The binder in this exercise covers one face of a cold-shock protein from Pseudomonadota, a patch of beta strands bearing exposed aromatic side chains, with lysines around the rim. The binder is a 79-residue helical miniprotein. Every structure and binding effect described here is computed, and none is measured.

The target sequence is MHTRVCVARGSRGRTHRIQHEVIKDMQYGTVKWFNDAKGFGFISPEDGSADVFVHFSAINAKGFRSLQEGQRVSYQLTQGPKGAQASEVTIAAEA

The starting binder is GNKIMELINKLMDLIIRFFSGDSDHISKKDVKKIRKQIKKVEKEWKKNKDKEAEKEIEILKEIVDYIYDAYEKSKKKKQ

The predicted pose of the binder on its target:
């Protein structure tokens, strides 16, 4: 159930009006290649779209932030002038 | 000292800088540096044909093509 609350008109103390819009534009893909030493690689999206760049800083993992070729991941896709890049990359459980 | 690995590492640094830099702007200078660096890598690789470097070079060539496509798209969008 989604509850959308638009409370911001004219309010100065916009402190705690967190109402949840469930907007999850998550993508799933498989790590195509990842270089541990340089901390970057590419994800092959499950929907067959163009490969997506991933930097180790975008990986949501404890400790050493690394990916392995063939690993299934979830991520948020950002399109920009430099192409598609992944953020909030999380190792996904196998379906 | 392995010269081919030095050139590959420099290319990787340029690629990382490209993606880590200003996300709103594609620098023509940076794209040109990357194109020049991959050519140096290819020239050096041909001298010895190091099998260990071959896989890395093929992956890097795909990445360089990706960067060039992004640059070309940015030019069309501005035009």
């Amino acid at each position: 159930m989604h509850t959308r609350v638009c409370v911001a008109r004219g309010s100065r103390g916009r402190t705690h009006r967190i109402q949840h819009e469930v907007i999850k534009d998550m993508q799933y893909g498989t790590v195509k290649w990842f270089n541990d030493a340089k901390g970057f690689g590419f994800i092959s999206p499950e929907d067959g779209s163009a490969d997506v760049f991933v930097h180790f800083s975008a990986i949501n993992a404890k400790g050493f932030r690394s990916l392995q070729e063939g690993q299934r991941v979830s991520y948020q896709l950002t399109q920009g002038p430099k192409g598609a890049q992944a953020s909030e990359v999380t190792i996904a459980a196998e379906a | 000292g392995n010269k081919i690995m030095e050139l590959i590492n420099k290319l990787m640094d340029l690629i990382i800088r490209f993606f880590s830099g200003d996300s709103d702007h594609i620098s023509k200078k940076d794209v040109k540096k990357i194109r020049k660096q991959i050519k140096k890598v290819e020239k050096e690789w041909k001298k010895n044909k190091d099998k260990e470097a071959e896989k890395e070079i093929e992956i890097l060539k795909e990445i360089v093509d990706y960067i060039y496509d992004a640059y070309e798209k940015s030019k069309k969008k501005k035009q």

The binder meets the target through helix 1, the loop after it and helix 3. Each design is made from, and compared with, the best so far, called the reference. Mutations are always in the binder.

Can you tell whether Met12Leu improves or worsens predicted binding? Neither; it looks neutral. In helix 1, Met12 lies against the target's Asn35, Lys38 and Phe40. The shorter leucine keeps the last two, which appears sufficient here, although the binder's Asp22 also loses a hydrogen bond to the target's Lys82. The starting binder remains the reference.

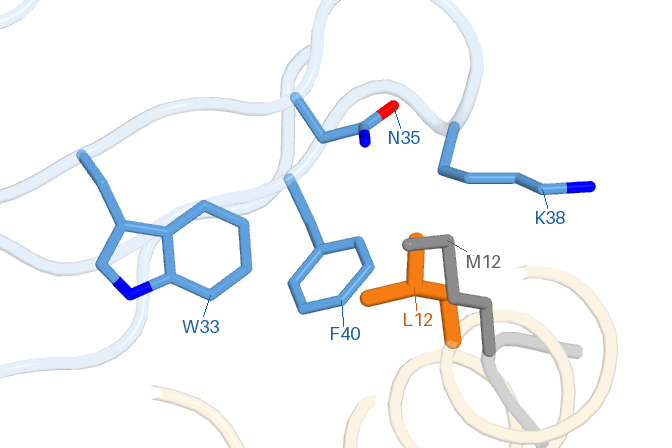
Met12Leu is shown beside Asn35, Lys38 and Phe40, with the old side chain gray, the new one orange and target residues blue. Here and below, any dashes link polar atoms that lie close in one sampled model; only those that persist from model to model count as bonds in the text.

How would you characterise the effect of Ser23Leu? Very unfavourable: predicted binding suffers badly. Ser23, in the loop, only grazes the target's Pro81 and Lys82, and the variant cannot be placed reliably. A bulky, greasy side chain may disturb the loop's shape, but the contacts do not establish a cause.

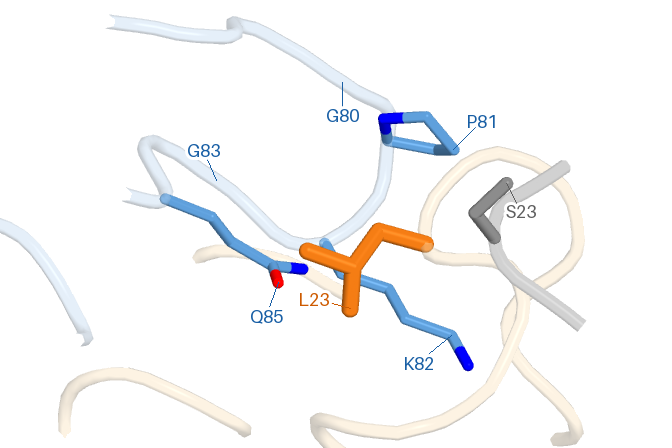
Ser23Leu is laid onto the reference structure near the target's Pro81 and Lys82.

Judge the Ile16Arg variant: does predicted binding drop? Yes, steeply. Ile16 in helix 1 rests on the target's Lys38 and Phe40, and with arginine no convincing complex forms. The mutation probably trades snug hydrophobic packing for a positive charge beside a lysine.

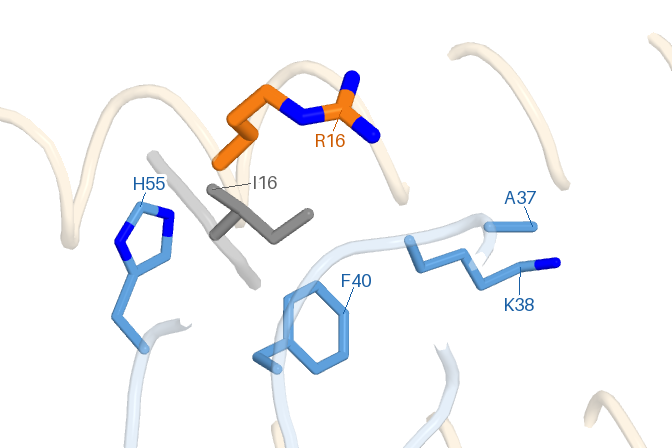
Ile16Arg is shown with the target's Lys38 and Phe40.

What is the expected affinity change for Tyr66Ile? None to speak of. Tyr66 in helix 3 touches the target's Phe42 and hydrogen-bonds to the backbone of its Ala84. Isoleucine keeps only the packing, while the binder's Phe19 gains a backbone hydrogen bond to the target's Gln85. The tyrosine hydroxyl seems dispensable, but the reference stays as it is.

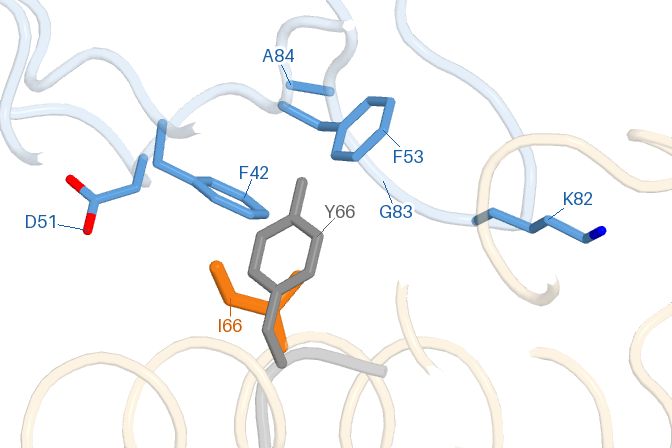
Tyr66Ile is shown with the target's Phe42 and Ala84.

Which direction does predicted binding move with Ile26Val? Nowhere; it stays about flat. Valine is one carbon smaller, yet this loop residue still leans on the target's Pro81 and Lys82, so either branched side chain appears to serve. The mutation is not kept.

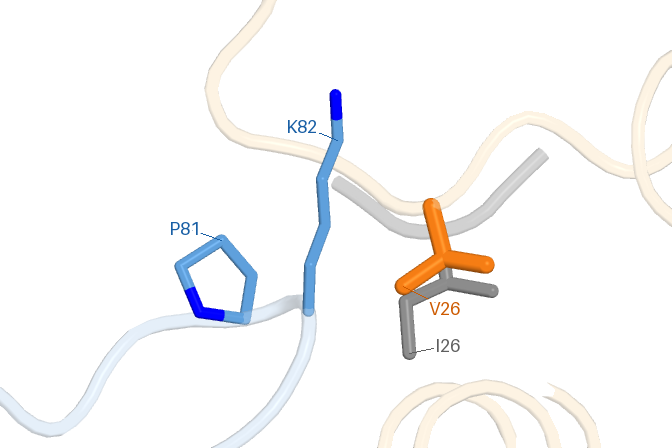
Ile26Val is shown with the target's Pro81 and Lys82.

Does Glu56Arg improve or worsen modelled binding? It worsens it. Glu56 in helix 3 sits just within reach of the target's Trp33 and Asn35, and the variant's position is uncertain. Reversing the charge may be unwelcome near a lysine-rimmed surface, though such faint contacts explain little.

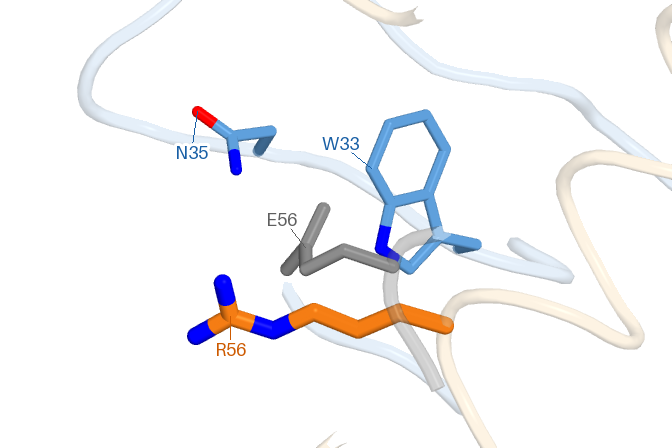
Glu56Arg is shown with the target's Trp33 and Asn35.

How would you describe the effect of Met12His? Unfavourable: computed binding suffers. Methionine's contacts with the target's Asn35, Lys38 and Phe40 give way to an ill-defined complex. Since leucine is tolerated in this same binder, the site seems to prefer a nonpolar chain to a rigid, polar ring.

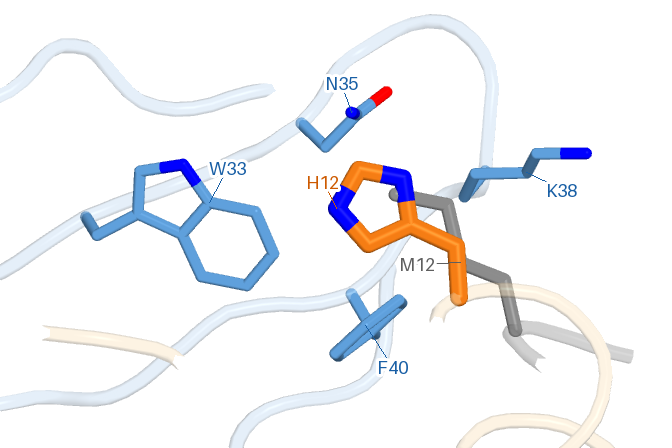
Met12His is shown with the target's Asn35, Lys38 and Phe40.

Judge Phe19Tyr, Asp22Thr and Ile26Met together: does predicted binding drop? Yes, it drops, and no dependable arrangement emerges. In the reference, Phe19 nestles among the target's Phe42, Phe53 and Gln85, while the loop residues Asp22 and Ile26 both engage its Lys82. Burying a hydroxyl among aromatic rings could be costly, as could removing an acid near lysine, but the three effects cannot be separated.

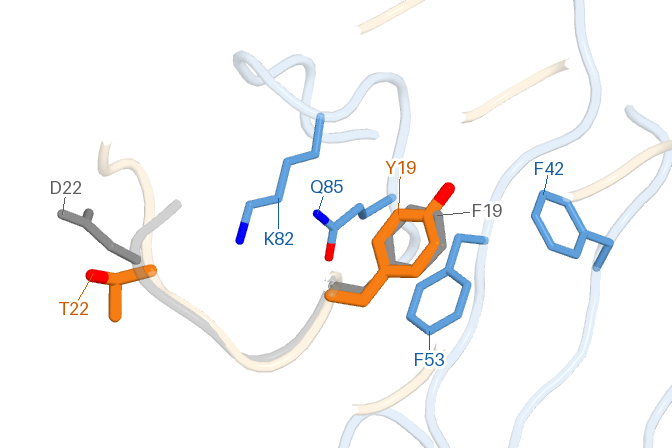
Phe19Tyr and Asp22Thr are shown with the target's Phe42, Phe53, Lys82 and Gln85.

What affinity change is expected from Ile8Leu, His25Glu, Glu56Leu and Tyr66Asn? An increase, so this design becomes the reference. Position 8 in helix 1 has no lasting target contact before or after, and Leu56 has none either. Glu25, like the histidine it replaces, only brushes the target's Lys82, though its charge may suit that neighbour. Asn66 gives up tyrosine's contacts and just reaches the target's Asp51.

The gain may come from a resettled interface: the binder's Phe19 and Ser23 make backbone hydrogen bonds to the target's Gln85 and Lys82 respectively, and Asp24 meets its Pro81, while Asp22 loses its bond. No single mutation can take the credit.

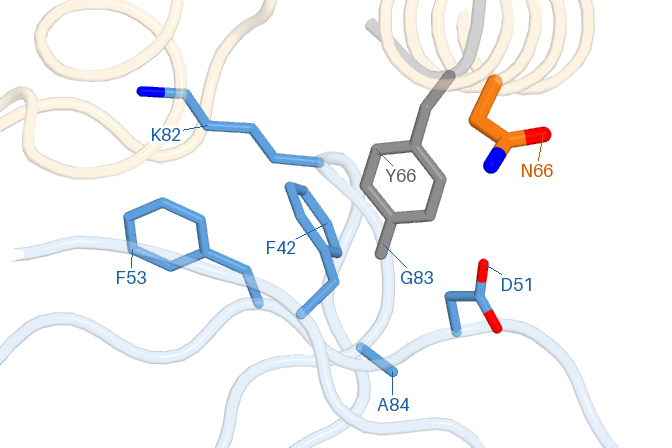
Tyr66Asn is shown with the target's Phe42, Asp51 and Ala84.

Which way does modelled binding move with Ile26Glu, Ile59Phe and Ala70Glu? Downward. In helix 3, Phe59 still touches the target's Trp33, as isoleucine does, but neither glutamate holds a target contact. Glu26 forfeits the packing on the target's Pro81 and Lys82, and the binder's Ser23 and Asp24 let go too, although Ser27 gains a hydrogen bond to that lysine. A loosened loop is a plausible cause.

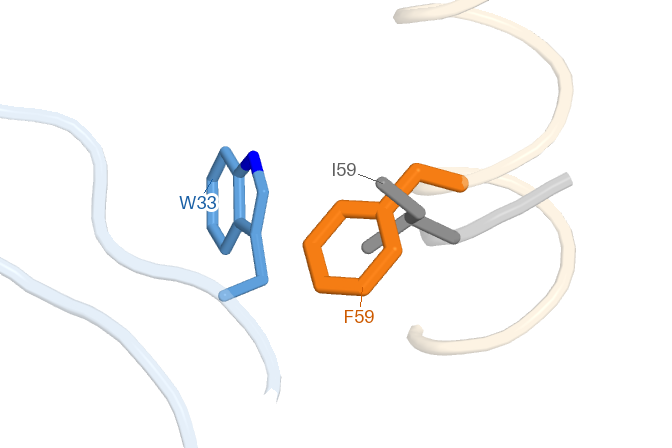
Ile59Phe is shown with the target's Trp33.

Do Ile16Met, Phe18Asp and Ile63Met improve or worsen predicted binding? They worsen it greatly, leaving no credible complex. Three hydrophobic contacts are altered at once: Ile16 on the target's Lys38 and Phe40, Phe18 on its Lys82, and Ile63 on its Trp33 and Phe42. Aspartate cannot cover a lysine's hydrocarbon stem as a ring can, and methionine is floppier than isoleucine, so any of the three may contribute.

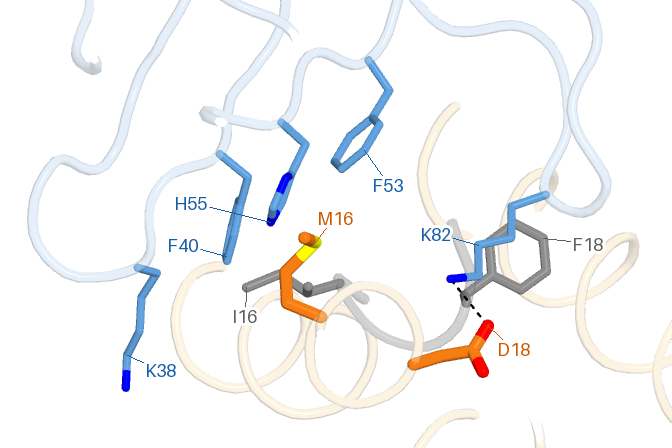
Ile16Met and Phe18Asp are shown with the target's Lys38, Phe40 and Lys82.

How would you characterise the effect of Ser20Leu? Favourable: predicted binding improves. Ser20 in helix 1 hardly reaches the target's Phe53 and His55, whereas leucine settles against both rings, probably covering surface that serine leaves open. Elsewhere, the binder's Met12 regains the target's Asn35, and Ile26 slips off its Lys82. This design becomes the reference.

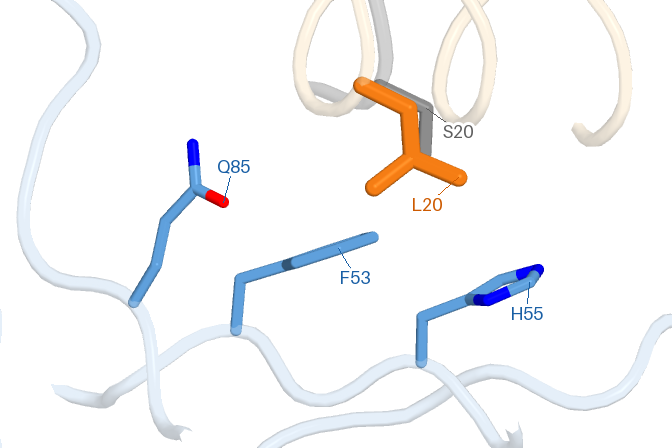
Ser20Leu is shown with the target's Phe53 and His55.

Judge Asn9Leu, Ile16Phe and Asp24Phe together: does computed binding drop? Yes, sharply, and the binder finds no clear seat. In the reference, Asn9 and Ile16 both touch the target's Lys38, and Asp24 touches its Pro81. Phenylalanine may be too large for the spot that Ile16 fills over the target's Phe40, but the other two mutations could be responsible.

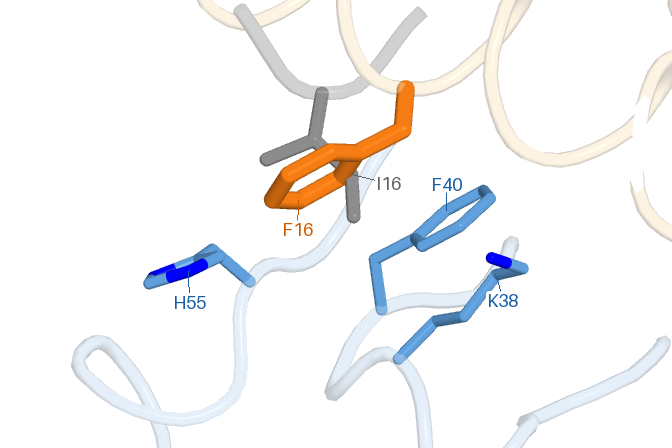
Ile16Phe is shown with the target's Lys38 and Phe40.

What is the expected affinity change for Phe18Tyr, Ile59Leu and Ile63Val? A large increase, and all three pass into the new reference. Tyr18 preserves phenylalanine's packing and backbone hydrogen bond with the target's Lys82. Leu59 stays on the target's Trp33, while the smaller Val63 leaves that ring and keeps its Phe42. In the loop, Ile26 again lies against the target's Pro81 and Lys82, as Asp24 draws back. These conservative swaps may let the helices sit more comfortably, but the contacts explain neither the size of the gain nor which mutation supplies it.

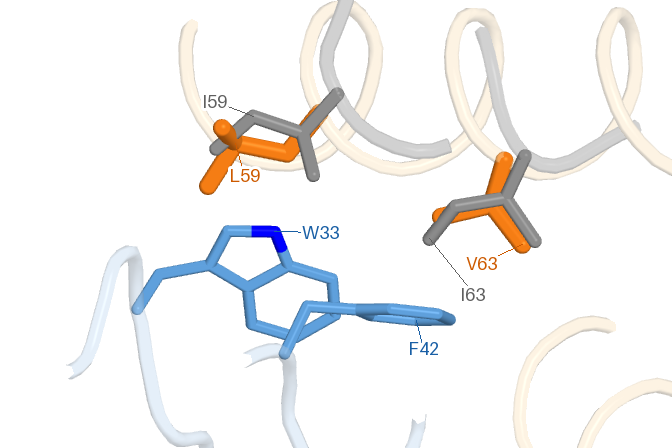
Ile63Val and Ile59Leu are shown with the target's Trp33 and Phe42.

Which direction does predicted binding take with Met12Leu, Gly21Ser and Glu62Arg? Downward. Leu12 exchanges the target's Asn35 for its Trp33, and Ser21 in the loop adds hydrogen bonds to its Lys82. In helix 3, Glu62 forms a salt bridge with the target's Lys32 while lying near its Asp51; arginine reverses this, pairing with the acid and facing the lysine. The binder's Phe19 also loses its backbone hydrogen bond, and Leu60 comes off the target's Trp33. The new contacts apparently fail to repay the losses.

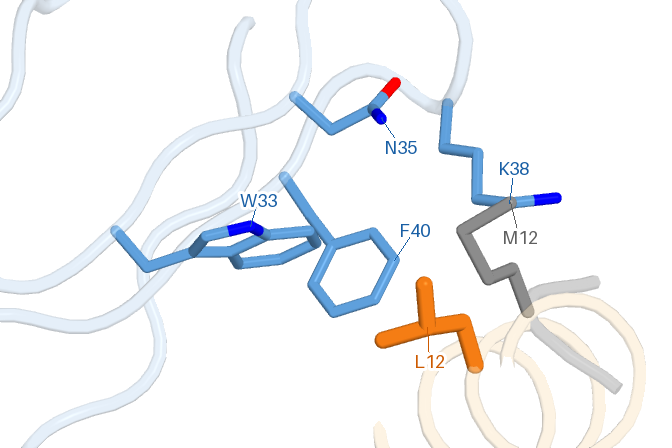
Met12Leu is shown with the target's Trp33, Asn35, Lys38 and Phe40.

Does Met12Leu alone improve or worsen predicted binding in the present reference? It worsens it. Leucine again keeps the target's Lys38 and Phe40 but misses its Asn35. The binder's Phe19 stops packing on the target's Gln85 and Ile26 leaves its Lys82, despite new contacts from Ile15 to the target's Phe40 and Lys55 to its Glu69. A mutation that is neutral in the starting binder can thus be costly here, perhaps because the fit has shifted.

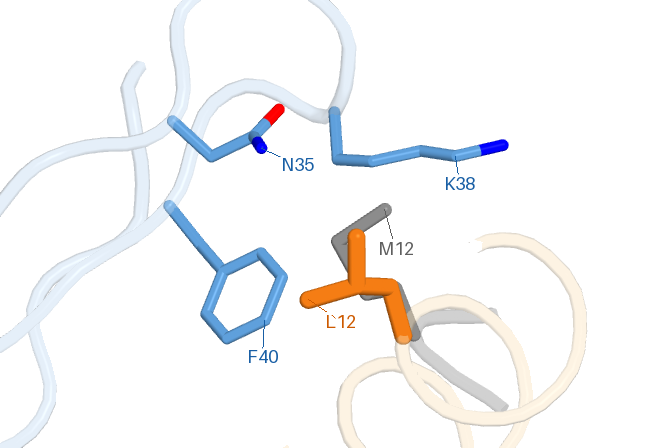
Met12Leu is shown with the target's Asn35, Lys38 and Phe40.

How would you describe the effect of Gly21Ser, Ser27Pro and Glu62Arg? Strongly unfavourable: modelled binding falls a long way. Ser21 again hydrogen-bonds to the target's Lys82, which Pro27 only skims. Arg62 loses the salt bridge to the target's Lys32 and this time finds no steady partner. That loss may matter, as may stiffening the loop by removing glycine and adding proline.

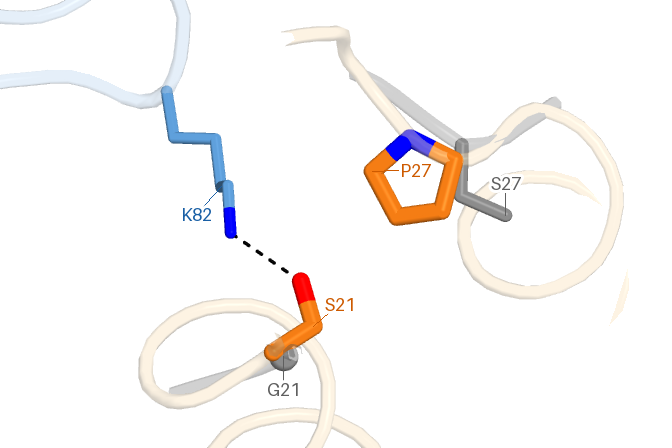
Gly21Ser and Ser27Pro are shown with the target's Lys82.

Judge Ile15Tyr, Ile16Leu, Asp24Thr and Leu60Ile together: does predicted binding drop? Yes, heavily, with no trustworthy placement. Ile15 and Asp24 make only glancing contacts in the reference, whereas Ile16 rests on the target's Lys38 and Phe40, and Leu60 on its Trp33. Leucine and isoleucine branch differently, which could spoil a close fit at either site, though the crowding from tyrosine is also a candidate.

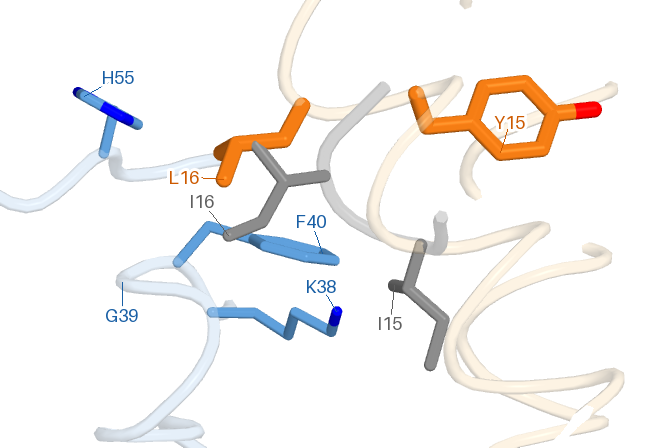
Ile16Leu and Ile15Tyr are shown with the target's Lys38 and Phe40.

The best design overall carries Ile8Leu, Phe18Tyr, Ser20Leu, His25Glu, Glu56Leu, Ile59Leu, Ile63Val and Tyr66Asn. It is predicted to bind far better than the starting binder, with a confidently modelled interface.

Its sequence is GNKIMELLNKLMDLIIRYFLGDSDEISKKDVKKIRKQIKKVEKEWKKNKDKEAEKLIELLKEVVDNIYDAYEKSKKKKQ

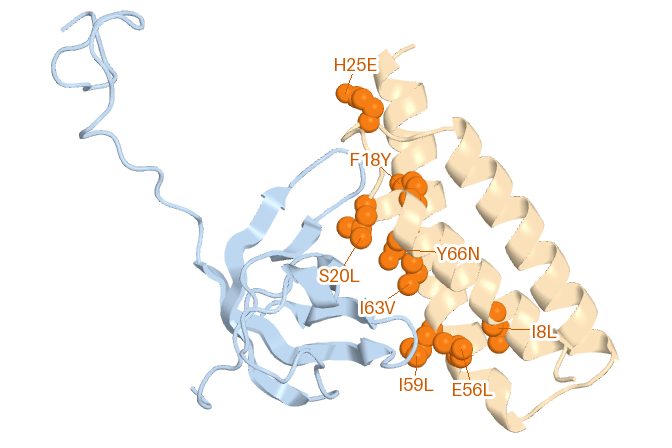
The final complex is shown with the target pale blue, the binder pale orange and the mutated side chains as orange spheres.

The predictions favour a binder that covers the target's aromatic face with closely fitted nonpolar side chains. In helix 1, that means Met12 and Ile16 over the target's Lys38 and Phe40, Phe19 against its Phe42 and Phe53, and Leu20 on its Phe53 and His55. Leu20 is the one improvement traced to a single mutation. In helix 3, modest aliphatic residues suit the surface, with Leu59 and Leu60 on the target's Trp33 and Val63 on its Phe42.

At the rim, the favoured design pairs Asp13 and Glu62 with the target's Lys38 and Lys32, and holds its Lys82 with an aromatic ring at position 18, a backbone hydrogen bond from Ser23 and a branched side chain at 26. The predictions argue against arginine at binder positions 16 and 56, histidine or leucine at 12, and leucine at 23. Every design that replaces Ile16 or Glu62 fares worse, although most carry other mutations too, so both residues are best left in place.